# A minibinder against a bacterial DUF2703 domain-containing protein

The surface that the binder covers on this bacterial DUF2703 domain-containing protein consists of an exposed β-strand, a neighbouring helix and nearby loops. The strand offers backbone hydrogen bonds, while the helix presents a mixture of leucines and smaller or polar side chains.

Target sequence: MIGEKGMNNVSHNTKSESNKSLSQIVVDLLYLDLSVCTRCKGTESSLEDSLNEVLALLNNTGKAVQLNKIHIESEEDAIKHRFISSPTIRVNGKDIQMEVKENHCSTCSSLTEGASVDCRIWLYKGREWSVPPKEMIINAILGEIYHPQEKLEAREYIMPDNLMEYFQKKDKLCANVSESHNHCCESSCCE

Starting binder, 65 residues: GRYTLERDNLTKSQVEAYKRRVLRYLRRIGKYRVLFIIEKKPGGRYRVITIFEDLTEEEFRAVAQ

The predicted pose of the binder on its target:
């Protein structure tokens, strides 16, 4: 009878979709601090909100989405991740802003008693932002989906002086506090 | 509905196993709206927050075990 033929078509569609593996969109947030740095926390919030707003679109293109929060705790971490400026956002390993501009970030500087630590200035549509606008983040994600590019070249990593000073002072603070177990950093200080 | 699931104190291998299990389940039910937020904590352990945007309560309970 005619009814049996219609049911076969429904079954076929679900099976063909199950054979495809989801690829991933990987977003990295690299930062020096998310506990007291208001610009870094604001960037974290803007990024999470941006991802939530586009999640359905990204998933409908067959992609799972992953956000990695990477705390840069040492010079070793900075070298490993080729970290230049806090905070940094990468989509599939590519910085959403290649140009580095910074200004004074008083809350990050308080972590190390006056180390001159700067935070990234975001440049978008002819304006400077202390926190990247959602539009900037969303366009970077969509651009990577539709015009993916391999990373072109690896340049030699040179750690900025302000980051080197930050970690040197952080190491001294952890050494001075090592007598008190309450203040020893769990990764970089305790090496 | 929207559901949030937290797993804490995971090793790196446990994070990858968890992600594979979640993605396998979602593929089986034909739903793909998922965000993994992965944070490395001191001591080499991880916290994973998973946001599901389009599950029924029953589907969430099944994936959350």
């Amino acid at each position: 009878m005619i009814g049996e033929k219609g049911m076969n078509n429904v079954s076929h569609n679900t099976k063909s979709e199950s054979n495809k593996s989801l690829s991933q969109i990987v977003v990295d947030l690299l930062y020096l601090d998310l506990s007291v740095c208001t610009r870094c926390k604001g960037t974290e919030s803007s990024l999470e909100d941006s991802l939530n707003e586009v999640l359905a679109l990204l998933n409908n293109t067959g992609k799972a989405v992953q956000l990695n929060k990477i705390h840069i705790e040492s010079e070793e971490d900075a070298i490993k991740h080729r970290f230049i400026s806090s905070p940094t956002i990468r989509v599939n390993g590519k910085d959403i802003q290649m140009e580095v501009k910074e200004n004074h970030c008083s809350t990050c500087s308080s972590l190390t008693e006056g180390a001159s630590v700067d935070c990234r200035i975001w440049l978008y549509k002819g304006r400077e932002w202390s926190v990247p606008p959602k539009e900037m983040i969303i366009n970077a994600i969509l651009g990577e989906i539709y015009h993916p590019q391999e990373k072109l070249e690896a340049r030699e990593y040179i750690m900025p002086d302000n980051l080197m000073e930050y970690f040197q002072k952080k190491d001294k603070l952890c050494a001075n506090v090592s007598e008190s177990h309450n203040h020893c950093c769990e990764s970089s200080c305790c090496e | 509905g929207r559901y949030t699931l937290e797993r804490d104190n995971l090793t790196k291998s446990q994070v990858e196993a968890y992600k594979r299990r979640v993605l396998r389940y979602l593929r089986r039910i034909g739903k793909y709206r998922v965000l993994f937020i992965i944070e490395k904590k001191p001591g080499g352990r991880y916290r994973v927050i998973t946001i599901f945007e389009d599950l029924t309560e029953e589907e969430f309970r099944a994936v959350a075990q």

At the outset, the binder's second strand pairs with the target's strand, binder Phe36 and Ile38 forming backbone hydrogen bonds along target Val65, Leu67 and Lys69. The binder loop leading into that strand lies near target Leu22, Ala56 and Asn59.

All structures and binding outcomes here are computer predictions, not measurements. Each trial alters the working design, the best-ranked sequence up to that point, and is judged against it.

## Trial 1: glycine 30 to glutamine

The predicted affinity of the glycine 30 to glutamine variant comes out ahead of the starting binder's. Neither residue makes lasting contact with the target from this loop position, but the interface shifts elsewhere. Binder Val34 now rests against target Ala64 and forms a backbone hydrogen bond with Val65, extending the strand pairing. Binder Arg2 gains a hydrogen bond to target Asn52, while binder Leu35 leaves target Leu55.

Glutamine allows fewer backbone conformations than glycine, so it may steady the loop that delivers the strand. The mutation is carried forward.

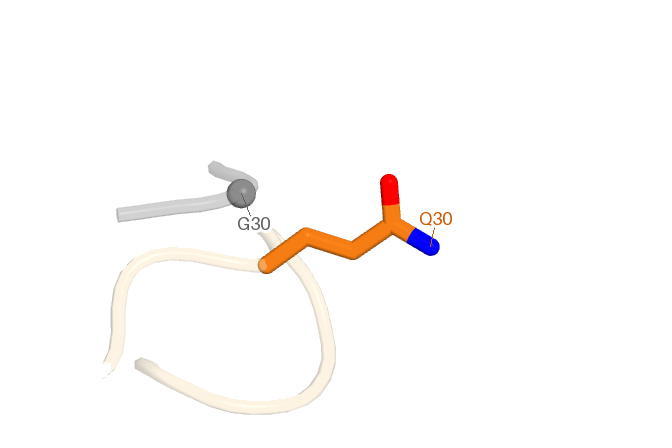
Glycine 30 to glutamine, with the old residue in gray and the new in orange; target residues, blue in these close-ups, are too distant to appear here. The close-ups each come from a single predicted structure, whose polar contacts are dashed; a bond that most other predictions lack is treated as absent in the text.

## Trial 2: glycine 43 to glutamate and glutamate 53 to lysine

With glycine 43 changed to glutamate and glutamate 53 to lysine, the modelled interaction is undermined. Loop position 43 merely trades a faint contact with target Glu191 for one with His183. In another loop, Lys53 lies against target Leu55 as the glutamate did, and binder Arg2 loses its hydrogen bond to target Asn52.

The charge reversal at 53 or the loss of a flexible glycine could be responsible, but the trial cannot separate them. Both are discarded.

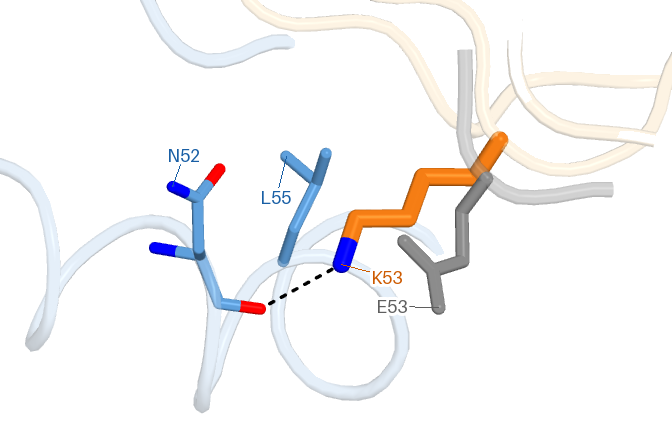
Glutamate 53 to lysine, beside target Asn52 and Leu55.

## Trial 3: aspartate 8 to asparagine and arginine 33 to glutamine

Once aspartate 8 becomes asparagine and arginine 33 becomes glutamine, predicted binding is strengthened. Position 8, in the first strand, makes no steady target contact in either form. In the loop, Arg33 lay against target Leu55 and hydrogen-bonded to the backbone of Ala56. Gln33 bonds to the backbone of Leu55 instead and nestles among Leu55, Leu58 and Asn59. Binder Glu53 also reaches target Ala56, although Arg2 gives up its bond to target Asn52.

A shorter, neutral amide plausibly fits the end of the target helix more snugly than arginine, but neither mutation is tested alone. Both enter the working design.

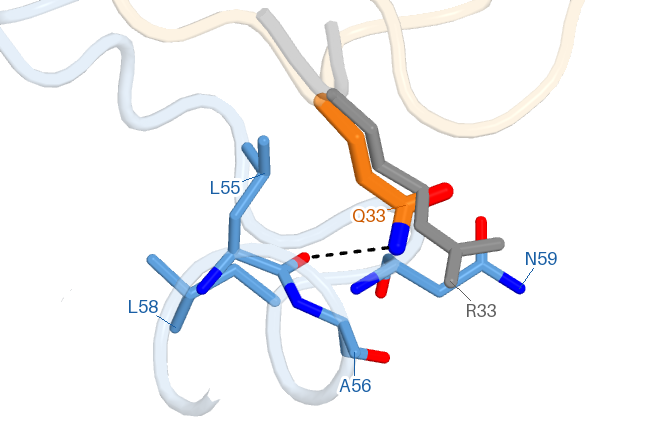
Arginine 33 to glutamine, with target Leu55, Ala56, Leu58 and Asn59.

## Trial 4: leucine 23 to isoleucine

Changing leucine 23 to isoleucine seems to leave computed affinity intact. Both side chains reach from the binder's first helix to target Leu22, and binder Leu35 regains its contact with target Leu55. The isomers share their size and hydrophobicity, which may be all this contact asks for. The working design keeps leucine.

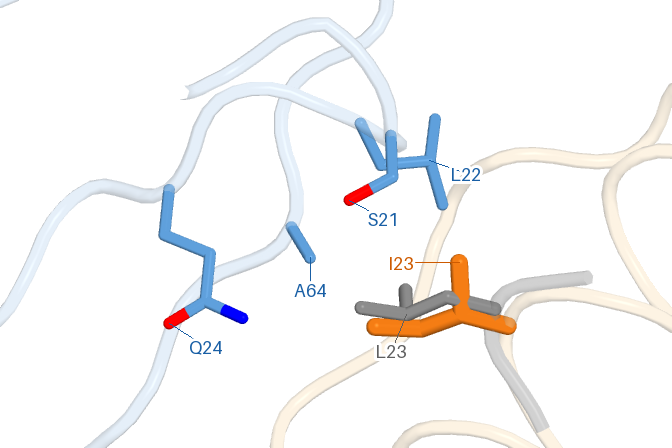
Leucine 23 to isoleucine, near target Ser21, Leu22, Gln24 and Ala64.

## Trial 5: arginine 2 to proline and leucine 23 to valine

The variant combining arginine 2 to proline with leucine 23 to valine falls behind the working design in predicted affinity. Arg2, near the binder's amino terminus, grazed target Asn52 and Leu55, and proline holds no such contact. Val23 no longer meets target Leu22.

Valine is a carbon smaller than leucine or isoleucine and may simply fall short, though the proline could equally account for the decline. Neither is kept.

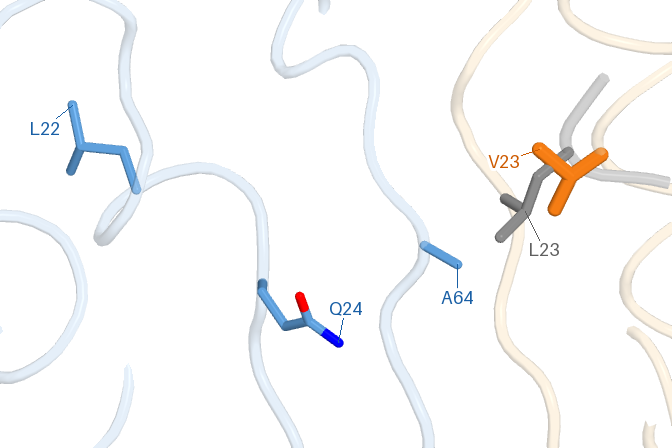
Leucine 23 to valine, with target Leu22, Gln24 and Ala64.

## Trial 6: glutamate 58 to alanine

With glutamate 58 changed to alanine, the modelled interaction is undisturbed. This position in the binder's second helix has no stable target contact before or after, and the only gain is binder Leu35 touching target Leu55 again. Alanine suits a helix, and the lost charge apparently matters little here. The mutation is not adopted.

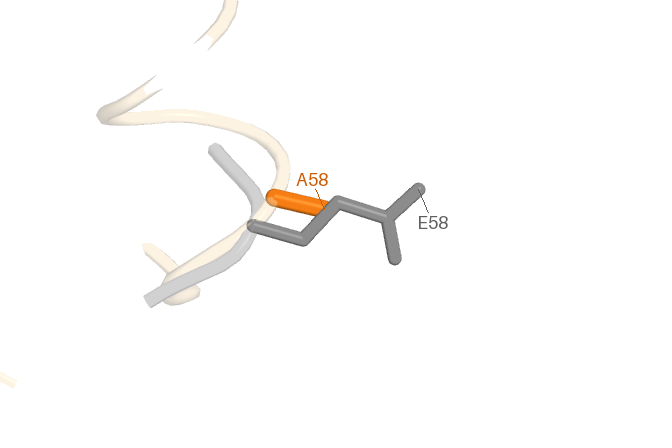
Glutamate 58 to alanine, with no target residue near enough to draw.

## Trial 7: isoleucine 38 to histidine and glutamate 39 to arginine

Once isoleucine 38 becomes histidine and glutamate 39 becomes arginine, predicted binding is severely weakened. The variant cannot be placed reliably on the target, so its contacts are unknown. In the working design, Ile38 lies against target Gln66 and shares backbone hydrogen bonds with Leu67 and Lys69, while Glu39 rests against Lys69.

Histidine removes a β-branched side chain well suited to a strand, and arginine brings positive charge beside a lysine. Either could disrupt this end of the pairing, and both are dropped.

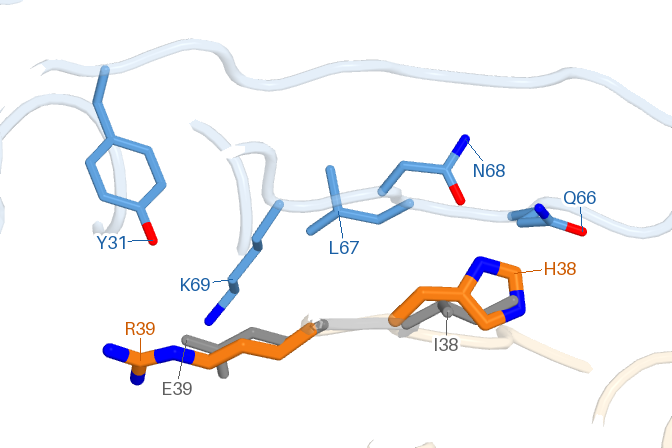
Isoleucine 38 to histidine and glutamate 39 to arginine, overlaid on the earlier design's pose beside target Tyr31 and Gln66 through Lys69.

## Trial 8: isoleucine 49 to valine

Replacing isoleucine 49 with valine appears to preserve predicted affinity. Neither residue engages the target from this site in the binder's third strand. Valine remains hydrophobic and β-branched, so the fold probably absorbs the change. Isoleucine stays.

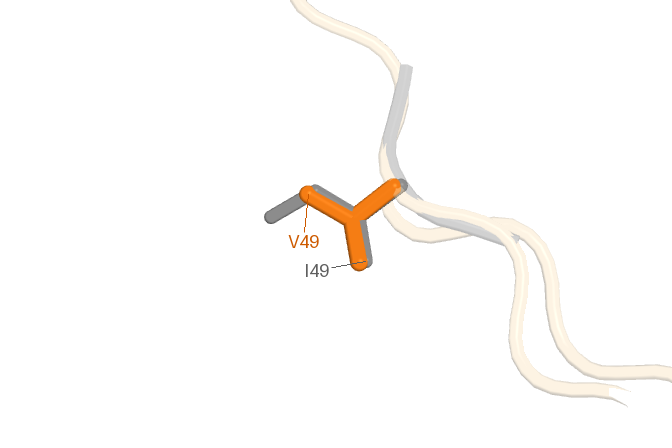
Isoleucine 49 to valine, too far from the target for any of its residues to be shown.

## Trial 9: isoleucine 37 to alanine

The computed affinity of the isoleucine 37 to alanine variant comes out far behind that of the working design. Ile37, in the middle of the pairing strand, lies against target Leu67 and Lys69. With alanine, no dependable bound arrangement emerges.

A methyl group can hardly cover a leucine and the hydrocarbon stem of a lysine, and alanine also favors strands less than isoleucine does. Backbone hydrogen bonding apparently needs this side-chain support. The mutation is rejected.

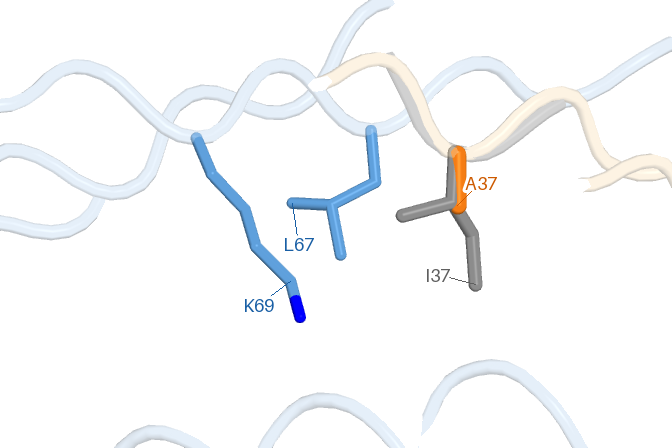
Isoleucine 37 to alanine, superimposed on the earlier design's pose with target Leu67 and Lys69.

## Trial 10: glutamate 39 to tryptophan

Owing to the change of glutamate 39 to tryptophan, the predicted interaction is badly undermined. Trp39 keeps the strand's contact with target Lys69 and additionally reaches target Leu34, while binder Glu53 parts from target Ala56.

The new hydrophobic contact evidently does not compensate for what is lost. Tryptophan here and arginine in trial 7 both remove a negative charge beside target Lys69 and add bulk, which suggests that a modest acidic side chain suits the site. Glutamate is retained.

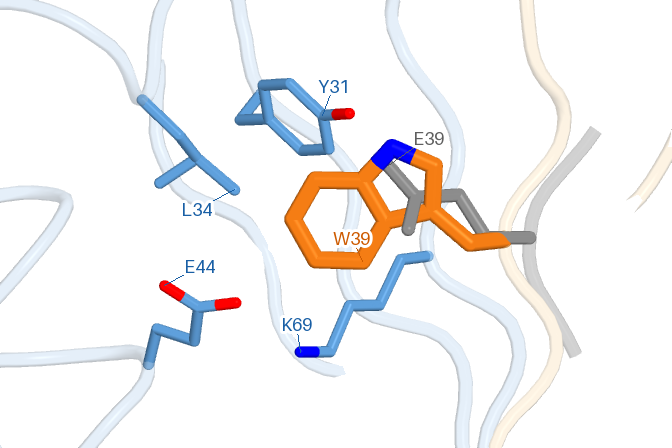
Glutamate 39 to tryptophan, among target Tyr31, Leu34, Glu44 and Lys69.

## Trial 11: arginine 2 to asparagine

Once arginine 2 is replaced by asparagine, modelled binding drops sharply. The light touch on target Asn52 and Leu55 disappears, and other contacts rearrange. Binder Gln33 loses its hydrogen bond to the backbone of target Leu55, Tyr32 leaves target Gly62, and Val34 leaves target Ala64. In exchange, binder Leu23, Tyr32 and Gln33 meet target Ala64, Asn59 and Ala56, respectively.

Arginine's own faint contacts do not explain so large an effect. Its length or charge may help seat the binder, which would also fit the decline with proline in trial 5. Arginine remains.

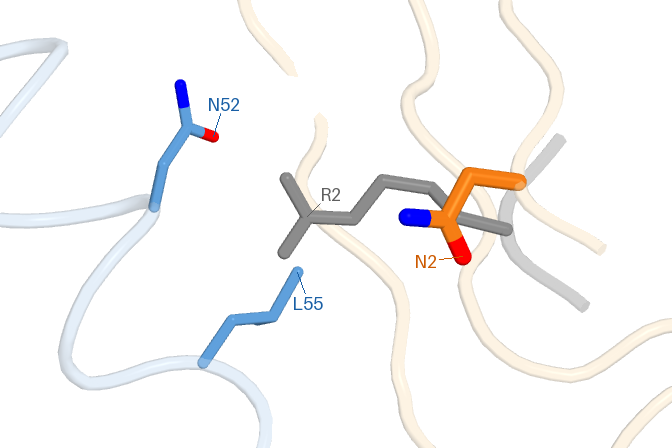
Arginine 2 to asparagine, near target Asn52 and Leu55.

## Trial 12: lysine 41 to valine

Exchanging lysine 41 for valine seems to leave predicted affinity where it was. The position lies farther along the second strand, past the paired segment, and neither side chain holds on to the target. Its charge appears dispensable, but valine offers no advantage and is not carried forward.

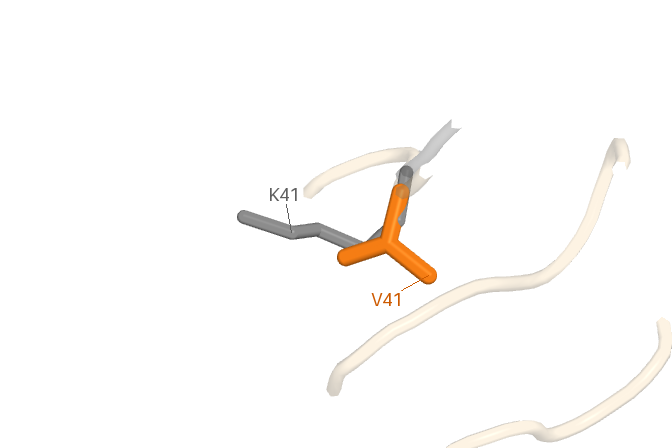
Lysine 41 to valine, with no target residue within drawing range.

## Trial 13: valine 34 to leucine

Set against the working design, the valine 34 to leucine variant comes out far behind in predicted affinity. The binder's new leucine keeps the backbone hydrogen bond with target Val65 but loses valine's contact with Ala64. Its neighbours move too: binder Tyr32 leaves target Gly62, Gln33 loses its bond to the backbone of target Leu55, and Leu35 slips from target Leu51 to Leu55.

Leucine is longer and branches farther from the backbone, so it probably fits poorly at the strand's entrance and displaces the adjoining loop. Valine is kept.

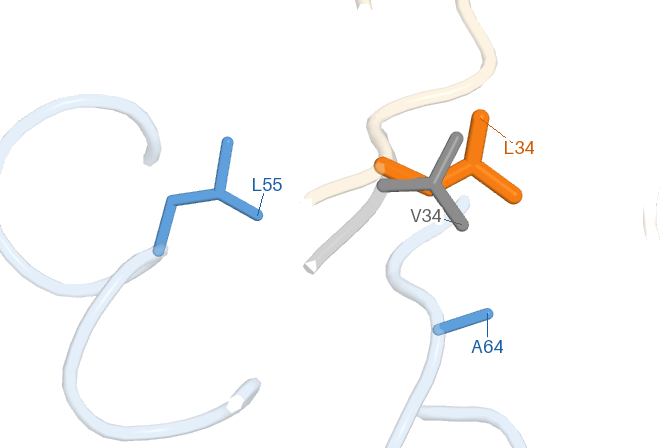
Valine 34 to leucine, with target Leu55 and Ala64.

## Trial 14: tyrosine 32 to glutamine and leucine 35 to threonine

With tyrosine 32 changed to glutamine and leucine 35 to threonine, the computed interaction is greatly weakened. No trustworthy placement is found for this variant. In the working design, loop residue Tyr32 spans target Leu22, Asn60 and Gly62, and strand residue Leu35 sits against target Leu51 and Val65.

Both replacements are smaller and more polar, and probably leave hydrophobic surface uncovered, though their shares of the loss are unknown. Neither is adopted.

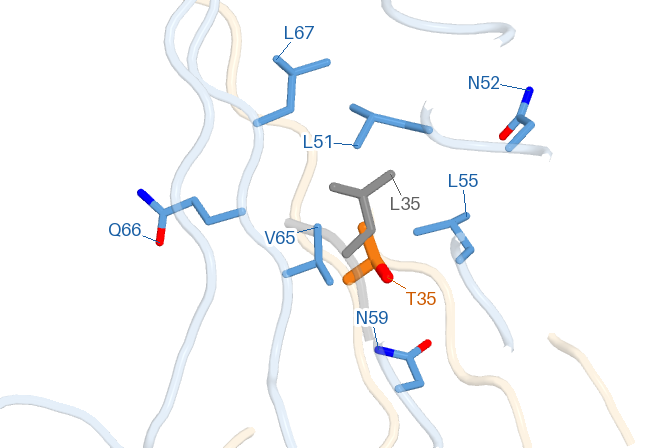
Leucine 35 to threonine, facing target Leu51, Asn52, Leu55, Asn59 and Val65 through Leu67.

## Trial 15: arginine 27 to glutamate

Once arginine 27 becomes glutamate, predicted binding stays about level with the working design. From the first helix, arginine only brushed target Ser21 and Leu22, and glutamate makes no lasting contact. Tolerance of a charge reversal suggests that this rim position contributes little. The working design is unchanged.

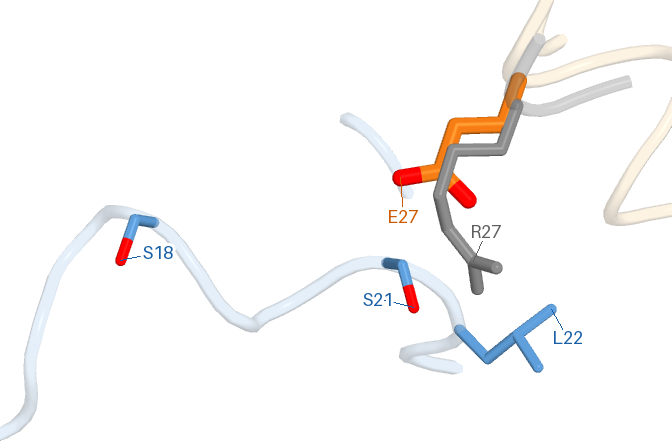
Arginine 27 to glutamate, near target Ser18, Ser21 and Leu22.

## The final design

The best design overall is that of trial 3, combining glycine 30 to glutamine, aspartate 8 to asparagine and arginine 33 to glutamine. Its predicted binding is far better than the starting binder's, and its interface is modelled with confidence.

Final binder: GRYTLERNNLTKSQVEAYKRRVLRYLRRIQKYQVLFIIEKKPGGRYRVITIFEDLTEEEFRAVAQ

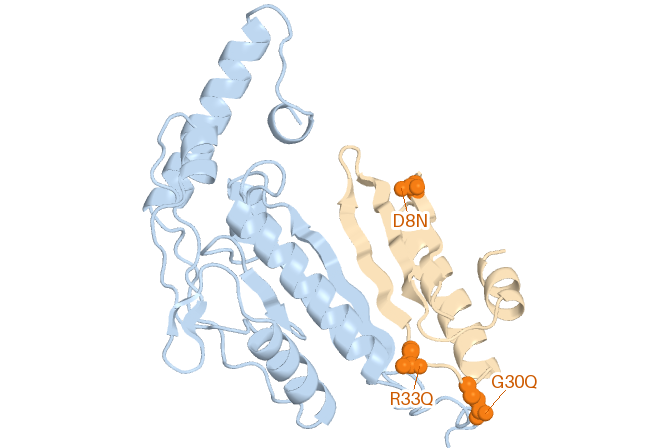
The final complex, with the target in pale blue, the binder in pale orange and the side chains that differ from the start as orange spheres.

## What this target wants from a binder

The predictions favor a binder strand, residues 34 to 39, paired with the backbone of target Val65, Leu67 and Lys69. They favor compact valine at binder position 34 against target Ala64, a substantial hydrophobic side chain such as isoleucine at 37 against Leu67 and Lys69, and glutamate at 39 beside Lys69. Binder Tyr32, Leu35 and Ile38 also look worth keeping, although each is changed only alongside another mutation.

Around the strand, the favored binder has arginine at 2, leucine or isoleucine at 23 to reach target Leu22, and glutamine at 30. Glutamine at 33, introduced together with asparagine at 8, supplies a neutral hydrogen-bonding group at the end of the target helix. Binder positions 27, 41, 49 and 58 tolerate the substitutions tried.

The predictions disfavor lengthening binder residue 34, trimming 37, placing a bulky or positive side chain at 39, and making the hydrophobic contact residues more polar.